# Nanobody substitutions at the surface of a prolyl 4-hydroxylase-like protein

A methionine in a loop of the target offers its backbone to the starting nanobody, and the two main chains meet in a hydrogen bond. Around it lies a site made of loops and neighboring strands. The target is a prolyl 4-hydroxylase alpha subunit Fe(2+) 2OG dioxygenase domain-containing protein from Gammaproteobacteria.

The target sequence: MPANVKTRILFRSKHLNLYLVRYPEGHKVGPHLDMISEGRLYKLNCVLVKPKAGGEFSCEKNIFNLFGRVYLFRPDLYQHRVSKIERGSRWLLSFSLNTPGAGEPA

The starting nanobody, 124 residues long: QVQLQESGGGLVQPGSSLRLSCAASGFTFDDYFMHWVRQAPGKGPEWVSSIGMVWNIKNYATSVKGRFSISRDNPSKTLYLQMNSLRPEDSAVYYCARTDDPEVYGDDIEYDYRGQGTQVTVSS

Here is the predicted structure of the unmutated complex.
């Protein structure tokens, strides 16, 4: 039985969302941007459980990377991806922050 | 119950534009992430674009970025795909599809519902 990605909404507001996400074995996320029409988008991803193989996050530019466990980045500006999960599951605690402004990078 | 109905496909020349629509009913459209997926003959499904519920977050496959634009109108329960600068490789059946998961997109995802599709053919 193939398992789907499961997301639990822990908190959702006008400017901040917090999700708990489970990615199953076999899942991958190709290179992409999270485009928005106004403001800036920041994402802080905390990998709670790493898969035993694969499932590696990469981004063109991270603001912060702590031991491959905590990533802070601009998903609206930089392409990012996650390699195929070859074995195990990936559990992620994901904060997303939308800040108002001109929408231009610094 | 859940119904998704695509429209707006057709036979066009390269460089043309088309606007696809997807009428949704039988569920609370506003609470769901919506997606466009396409399938060419002899190929598997290919994710095209997704649109979220907040902040107008939109995602595009690299093959269509800059040419296609996804949008939604929650009052009318309608999902749209504006396709500009169409090329022969864009020829496919286009489906609108649903998930409740804000982190689900890419090649190997399963949607709980999709429509019957609308054919887009780009040929000179």
């Amino acid at each position: 039985m193939p398992a789907n990605v499961k997301t639990r909404i822990l908190f959702r507001s006008k400017h901040l969302n917090l999700y708990l996400v489970r990615y199953p074995e076999g899942h991958k996320v190709g290179p992409h941007l999270d485009m928005i029409s106004e403001g800036r988008l920041y994402k802080l991803n905390c990998v709670l459980v790493k898969p035993k193989a694969g499932g590696e996050f990469s981004c063109e530019k991270n603001i912060f990377n702590l031991f491959g466990r905590v990533y802070l980045f601009r998903p609206d500006l930089y392409q990012h991806r996650v390699s195929k999960i070859e074995r195990g599951s990936r559990w992620l605690l994901s904060f997303s922050l939308n800040t108002p402004g001109a929408g231009e990078p610094a | 119950q859940v119904q998704l109905q695509e429209s707006g496909g057709g036979l066009v020349q390269p460089g043309s534009s088309l606007r696809l629509s997807c009428a949704a009913s039988g569920f609370t459209f506003d609470d769901y992430f919506m997606h466009w997926v396409r399938q060419a003959p002899g190929k598997g499904p290919e994710w095209v674009s997704s649109i979220g519920m907040v902040w107008n977050i939109k995602n595009y496959a690299t093959s269509v970025k800059g040419r296609f634009s996804i949008s939604r109108d929650n009052p009318s329960k309608t999902l749209y795909l504006q396709m500009n600068s169409l090329r022969p490789e864009d020829s496919a059946v286009y489906y609108c599809a649903r998930t409740d998961d804000p982190e689900v997109y890419g090649d190997d995802i399963e949607y709980d519902y999709r429509g019957q599709g609308t054919q887009v053919t780009v040929s000179s």

Every structure and outcome here is a computational prediction, untested at the bench. Residues are numbered sequentially along each chain, without an antibody numbering scheme.

At the start, the nanobody's CDR2 lies against target residues including Leu33 through Ser37, while CDR3 reaches Thr7, Tyr19, Val21 and His32. Each step makes one substitution in the parent, the best design so far, and only improvements carry forward.

1. Does E110V improve predicted binding? Yes, and it joins the parent. In CDR3, Glu110 rests against the target's Asn4, which valine only grazes. The gains appear in CDR1, where Asp30 and Asp31 engage the target's Arg12 through a backbone hydrogen bond and a salt bridge, respectively, although some contacts elsewhere disappear. Removing the charge may let the nanobody settle differently.

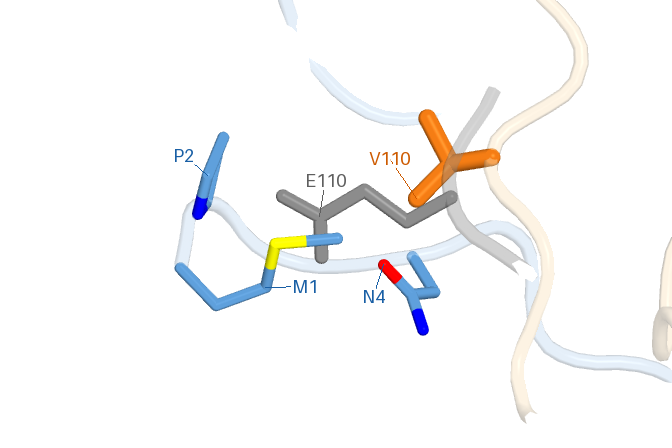
E110V, with the old side chain in gray, the new one in orange, and target residues Met1, Pro2 and Asn4 in blue. Here and below, any dashes link polar atoms that lie close in one sampled model; the text follows the consensus of the predictions, so the two can differ.

2. Is D107T bad news for binding? Yes, modelled binding suffers. In the parent, CDR3's Asp107 has no stable partner, and threonine merely brushes the target loop from His27 to Gly30. The nanobody's Asp30 also loses its backbone hydrogen bond to target Arg12, so the cost may be indirect.

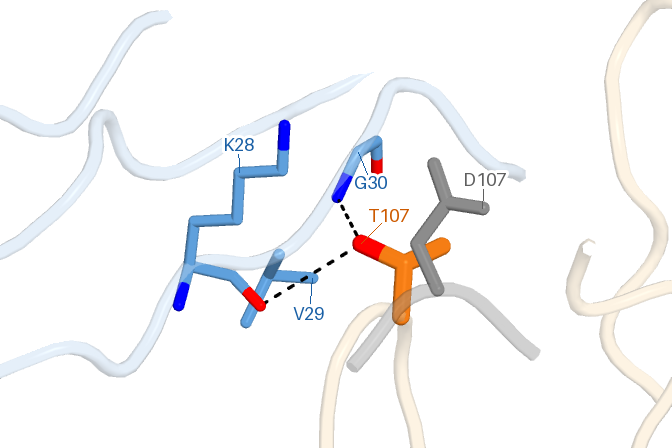
D107T beside the target's Lys28, Val29 and Gly30.

3. Would swapping the parent for the N59L variant give a better binder? No, the prediction is a large setback. Asn59 in CDR2 hydrogen-bonds to the backbone of target Leu33, and with leucine the nanobody cannot be placed reliably. Leucine is similar in size but has no amide, which suggests that this spot needs a polar group.

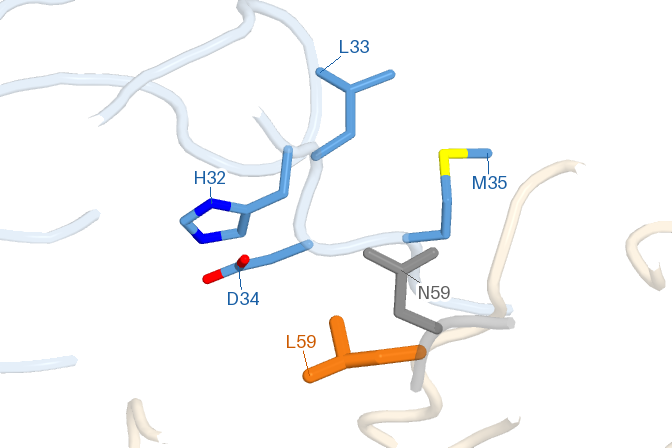
N59L with the target loop from His32 to Met35.

4. Does D101L strengthen binding? No, it makes computed binding far worse. CDR3's Asp101 lies against the target's Val5, while the variant has no dependable bound arrangement. Leucine might seem a natural neighbor for valine, so that contact does not explain the drop. Perhaps aspartate helps shape the loop.

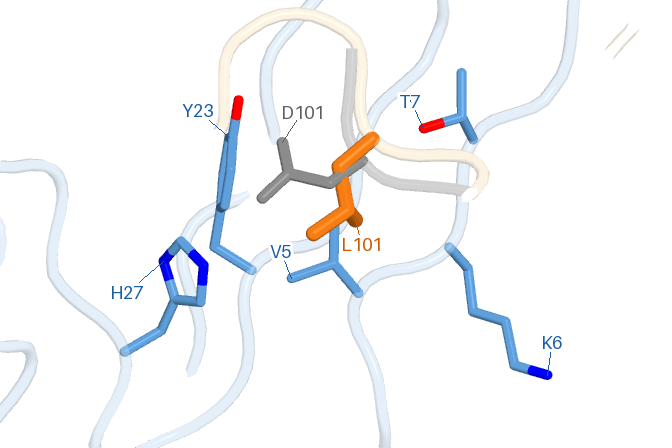
D101L among target residues Val5, Lys6, Thr7, Tyr23 and His27.

5. Does I57Y spell trouble for binding? Yes, predicted binding falls sharply. Ile57 in CDR2 nestles against the target's Asp34, Ile36 and Leu41. Tyrosine leaves the structure of the complex uncertain, plausibly because its long ring and polar tip do not fit a space suited to a compact hydrocarbon.

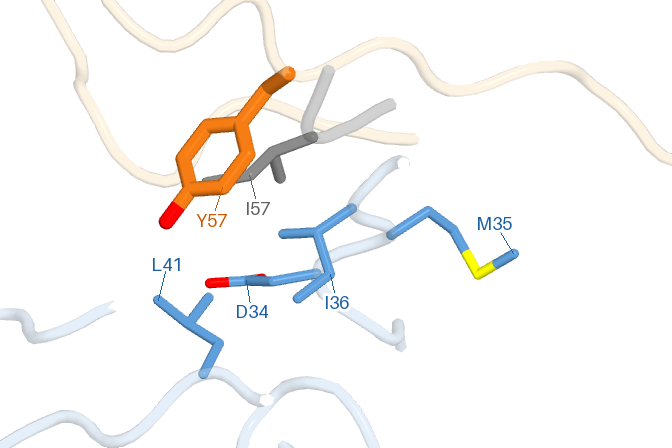
I57Y near the target's Asp34, Met35, Ile36 and Leu41.

6. Would the K58N variant be an upgrade on the parent? No, it is a predicted setback. This CDR2 position makes the main-chain hydrogen bond with target Met35, and asparagine keeps it just as lysine does. The nanobody's Trp55 even adds a contact with target Leu97, so the contacts leave this loss unexplained.

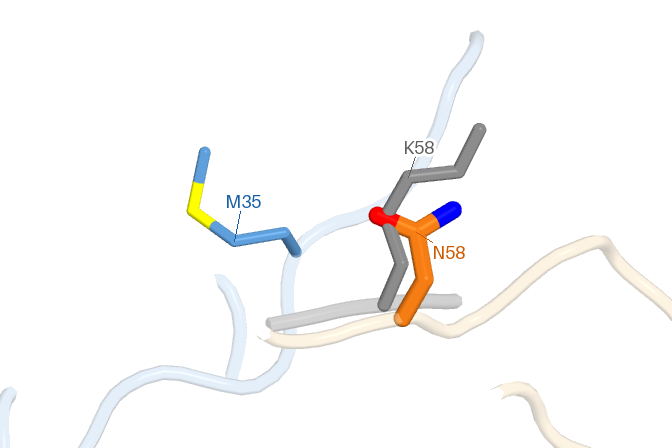
K58N next to the target's Met35.

7. Does V104K improve the modelled grip on the target? No, it weakens it. CDR3's Val104 sits against target Asp34. Lysine could in principle pair with that acid, but instead it lies against target His27 and hydrogen-bonds to it. Meanwhile the nanobody's Glu103 loses its bond to target His32, and its Met53 and Asp100 lose some packing. Those losses may outweigh the new bond.

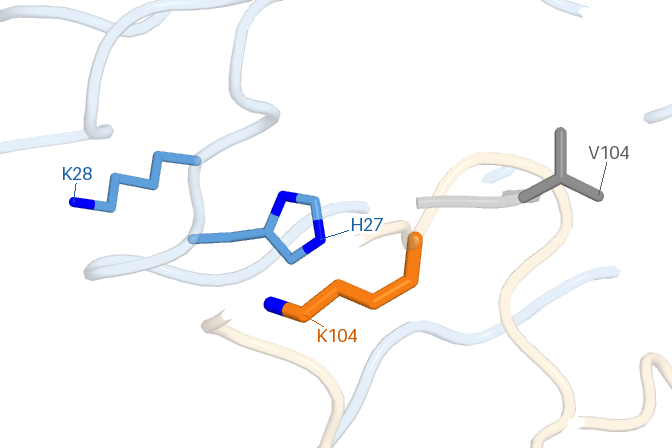
V104K with target His27 and Lys28, the old binder overlaid on the new pose.

8. Is W55F bad for binding? Yes, binding is expected to decline. Trp55 in CDR2 covers the target's His15, Leu16, Asn17, Leu41, Ser96 and Asn98, and hydrogen-bonds to the backbone of target Lys14. Phenylalanine covers much the same patch but lacks the ring NH for that bond. One reading is that it keeps the cost of fitting a bulky ring here with less in return.

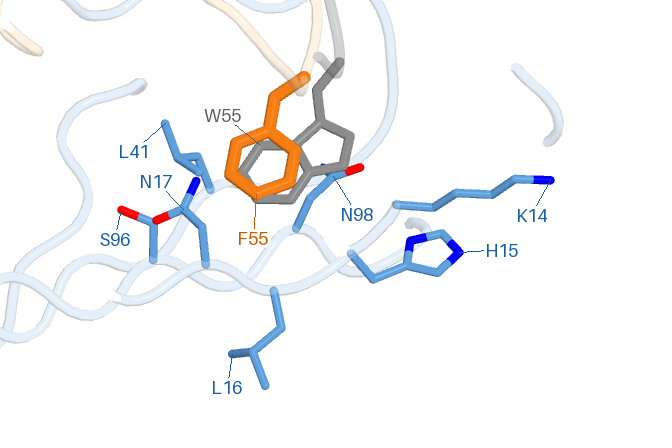
W55F against target residues Lys14 to Asn17, Leu41, Ser96 and Asn98.

9. Would trading the parent for P102V help? No, it is a major setback in the prediction. Pro102 in CDR3 rests on the target's Tyr19 and Val21. Valine touches Thr7 and Tyr19 instead, and the nanobody's Asp100 and Glu103 lose contacts with target Lys6 and His32. Both side chains are small and nonpolar, so proline's restraint on the backbone is probably what is missed.

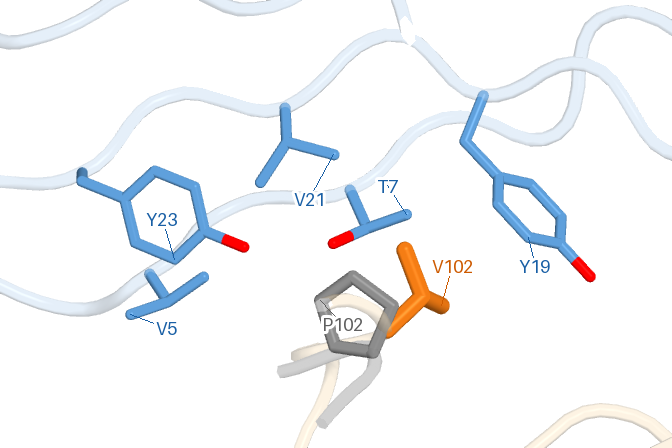
P102V with target strand residues including Thr7, Tyr19 and Val21.

10. Does D100Y make for tighter binding? No, predicted binding is much worse. CDR3's Asp100 lies along the target's Lys6 and Thr7, hydrogen-bonding to both the side chain and the backbone of the threonine. No trustworthy placement emerges with tyrosine, whose ring may be too large for such a close polar fit.

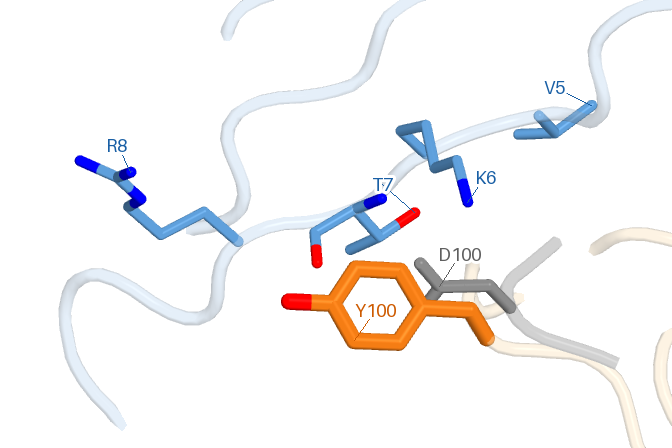
D100Y overlaid on the earlier design's pose, beside target residues Val5 to Arg8.

11. Is P102D bad news at the interface? Yes, computed binding suffers badly. Where the nanobody's proline meets target Tyr19 and Val21, aspartate yields no convincing complex. It gives up the rigid ring and would bring a charge to a largely nonpolar patch, and either could account for the result.

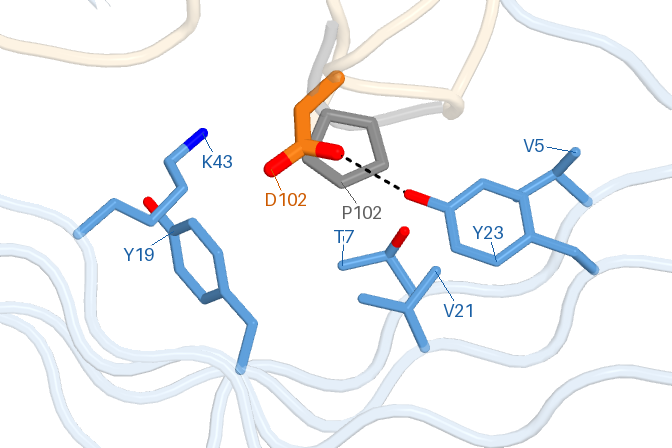
P102D amid target residues including Tyr19, Val21, Tyr23 and Lys43.

12. Would replacing the parent with the E103D variant pay off? Yes, it is a predicted improvement and becomes the new parent. Glu103 in CDR3 hydrogen-bonds to target His32 but sits close to the like charge of target Asp34. The shorter aspartate bonds to the target's Tyr23 instead, fitting against that ring and Val29. The nanobody's Asp100 also gains a main-chain bond with target Thr7, though its Ile57 slips off target Ile36. Shortening the acid seems to ease repulsion while giving it a new partner.

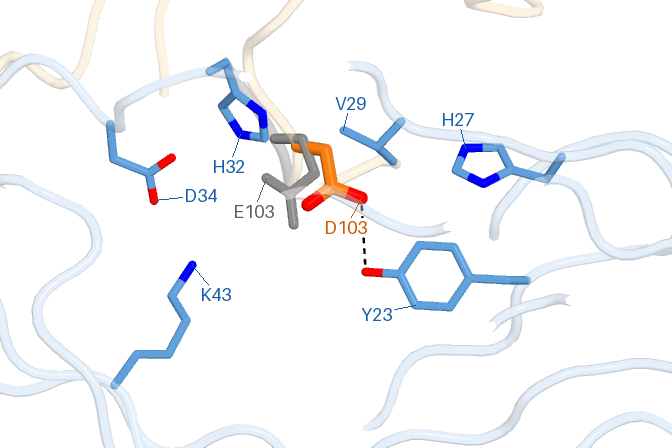
E103D with target residues including Tyr23, Val29, His32 and Asp34.

13. Does K58T improve binding? No, it is roughly neutral in the prediction, and the parent keeps Lys58. Threonine preserves the backbone bond to target Met35, while the nanobody's Asp108 loses a salt bridge with target Lys28. Lysine's charge thus appears dispensable, although the asparagine result shows that the side chain still matters.

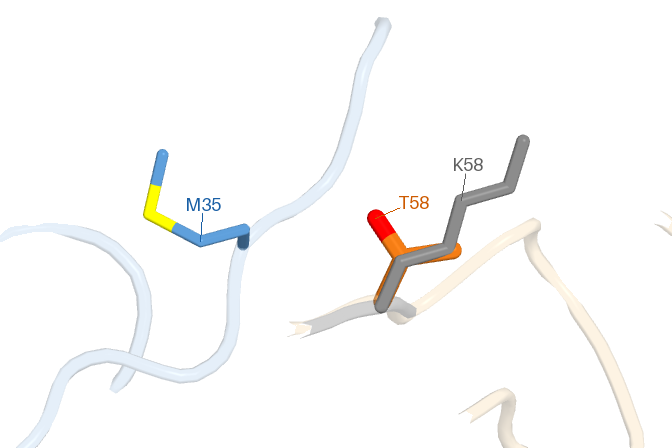
K58T alongside target Met35.

14. Does D100R hurt binding? Yes, modelled binding drops steeply. The nanobody's Asp100 is now tied to target Thr7 through both main chain and side chain, and the arginine variant cannot be positioned with confidence. A long, positive side chain probably fits poorly against this strand, especially beside the target's Lys6.

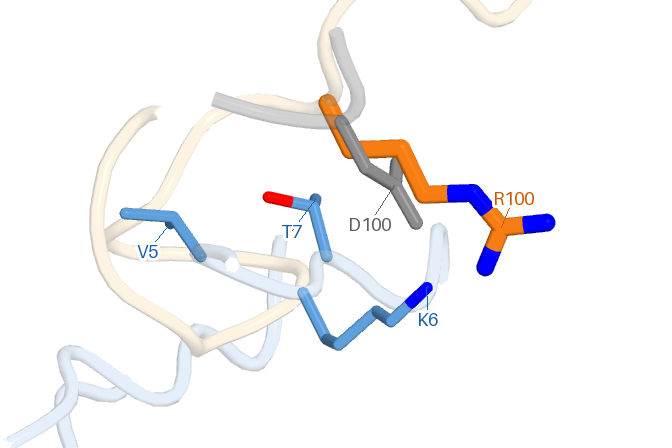
D100R overlaid on the earlier design's pose, with target Val5, Lys6 and Thr7.

15. Would the D100S variant serve better than the parent? No, it is a computed setback. Of Asp100's contacts, serine retains only the hydrogen bond from its own backbone to target Thr7, giving up the other bonds and the packing on Lys6 and Thr7. The penalty is milder than with tyrosine or arginine, suggesting that a small residue fits but does less than aspartate.

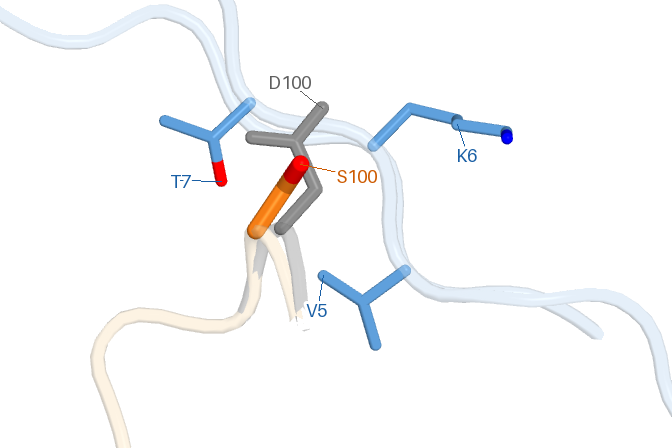
D100S beside the target's Val5, Lys6 and Thr7.

16. Does W55G improve binding to the target? Yes, predicted binding rises, and this variant becomes the parent. Glycine gives up tryptophan's hydrogen bond to target Lys14 and all of its packing, making no lasting contact itself. Elsewhere, the nanobody's Met53 and Val54 now lean on target Arg12 and its Phe33 meets target Tyr19, while its Tyr105 leaves target Gly30. Less bulk, or a more flexible backbone, may let CDR2 seat itself in a way neither aromatic residue allows.

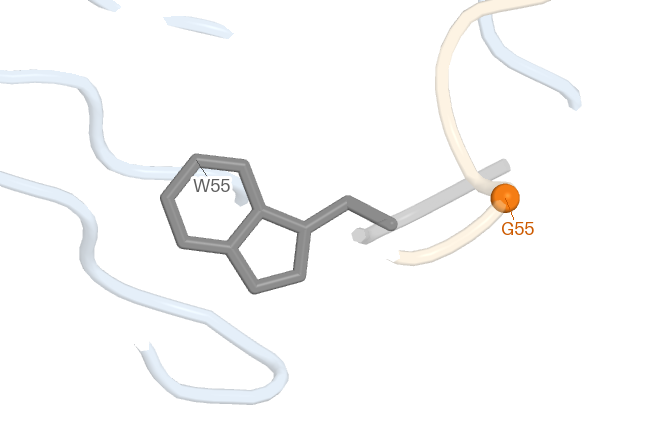
W55G with the old binder overlaid on the new pose and no target residue near enough to draw.

17. Is V110D bad news for binding? Yes, the predicted loss is large. The nanobody's Val110 only skims target Asn4, and aspartate finds no consistent partner. Farther away, the nanobody's Phe33 and Asp103 lose packing against target Tyr19 and Tyr23, and its Asn59 loses a bond to the backbone of target Met35. Together with the first step, this suggests that an acid here unsettles the wider interface.

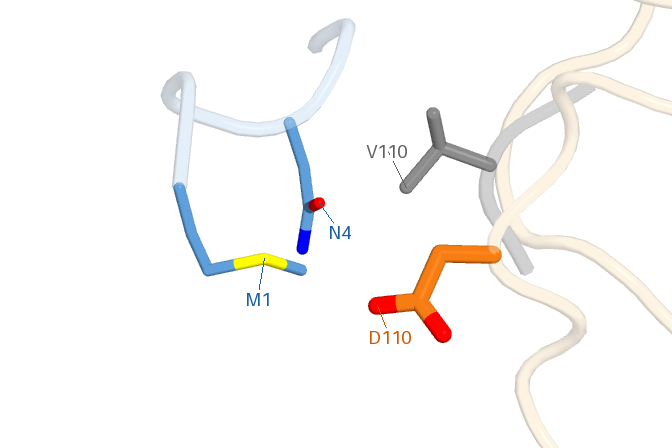
V110D near the target's Met1 and Asn4.

18. Would swapping the parent for Y105L improve the design? No, it is a large predicted setback. CDR3's Tyr105 lies against target His32, and leucine keeps that contact while adding Val29. However, the nanobody's Phe33 and Pro102 both come away from target Tyr19, and its Asn59 loses the bond to target Met35. The flat aromatic ring may hold the loop in a position that supports those other contacts.

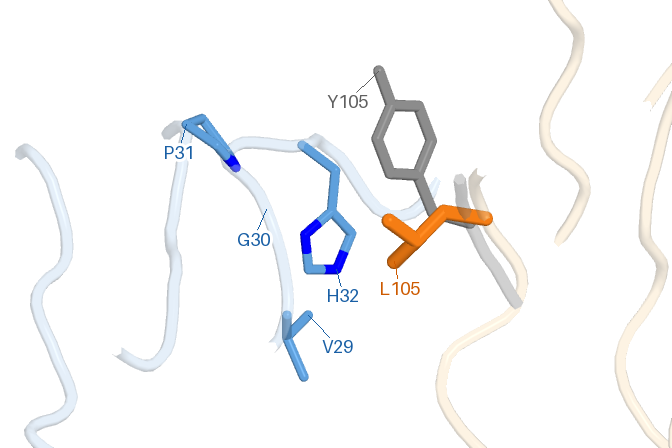
Y105L with the target loop from Val29 to His32.

The best design overall is the parent from step 16, carrying W55G/E103D/V110 in place of the starting Trp55, Glu103 and Glu110, or W55G/E103D/E110V in full. Its predicted binding is far better than that of the starting nanobody, and its modelled interface is moderately confident.

Its sequence: QVQLQESGGGLVQPGSSLRLSCAASGFTFDDYFMHWVRQAPGKGPEWVSSIGMVGNIKNYATSVKGRFSISRDNPSKTLYLQMNSLRPEDSAVYYCARTDDPDVYGDDIVYDYRGQGTQVTVSS

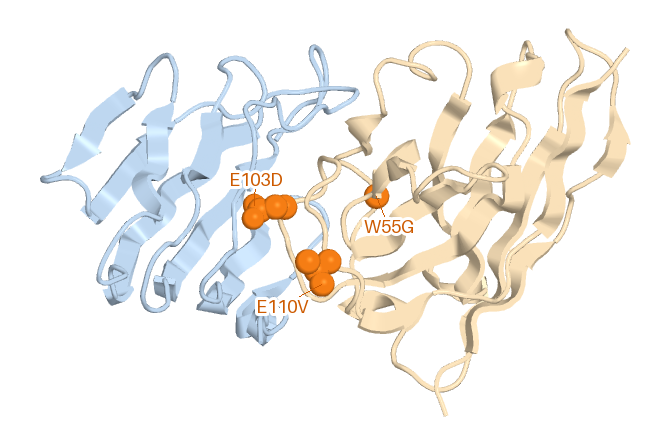
The whole final complex, with the target in pale blue, the nanobody in pale orange and the W55G/E103D/E110V positions as orange spheres.

So what does this target want from a binder? In CDR3, the predictions favor aspartate at 100 to hydrogen-bond with target Thr7, aspartate at 101 beside target Val5, and proline at 102 on target Tyr19 and Val21. They prefer the shorter acid at 103, facing target Tyr23, valine over lysine at 104, and tyrosine at 105 against target His32. Aspartate also does better than threonine at 107, for no clear local reason.

In CDR2, they favor a compact hydrophobic residue at 57 near target Leu41, lysine or threonine at 58 with its backbone paired to target Met35, and asparagine at 59 to bond with the same loop's main chain. Glycine is preferred at 55, where it accompanies added packing by its neighbors on target Arg12. Salt bridges from the nanobody's Asp31 and Asp108 to target Arg12 and Lys28 round out the modelled interface, though neither position is varied here.

The predictions argue against bulky residues at 100, tyrosine at 57, leucine at 59, 101 or 105, losing the proline at 102, and an acid at 110. They also favor judging a substitution by the whole interface, since a residue that hardly reaches the target can change how the rest of the nanobody sits.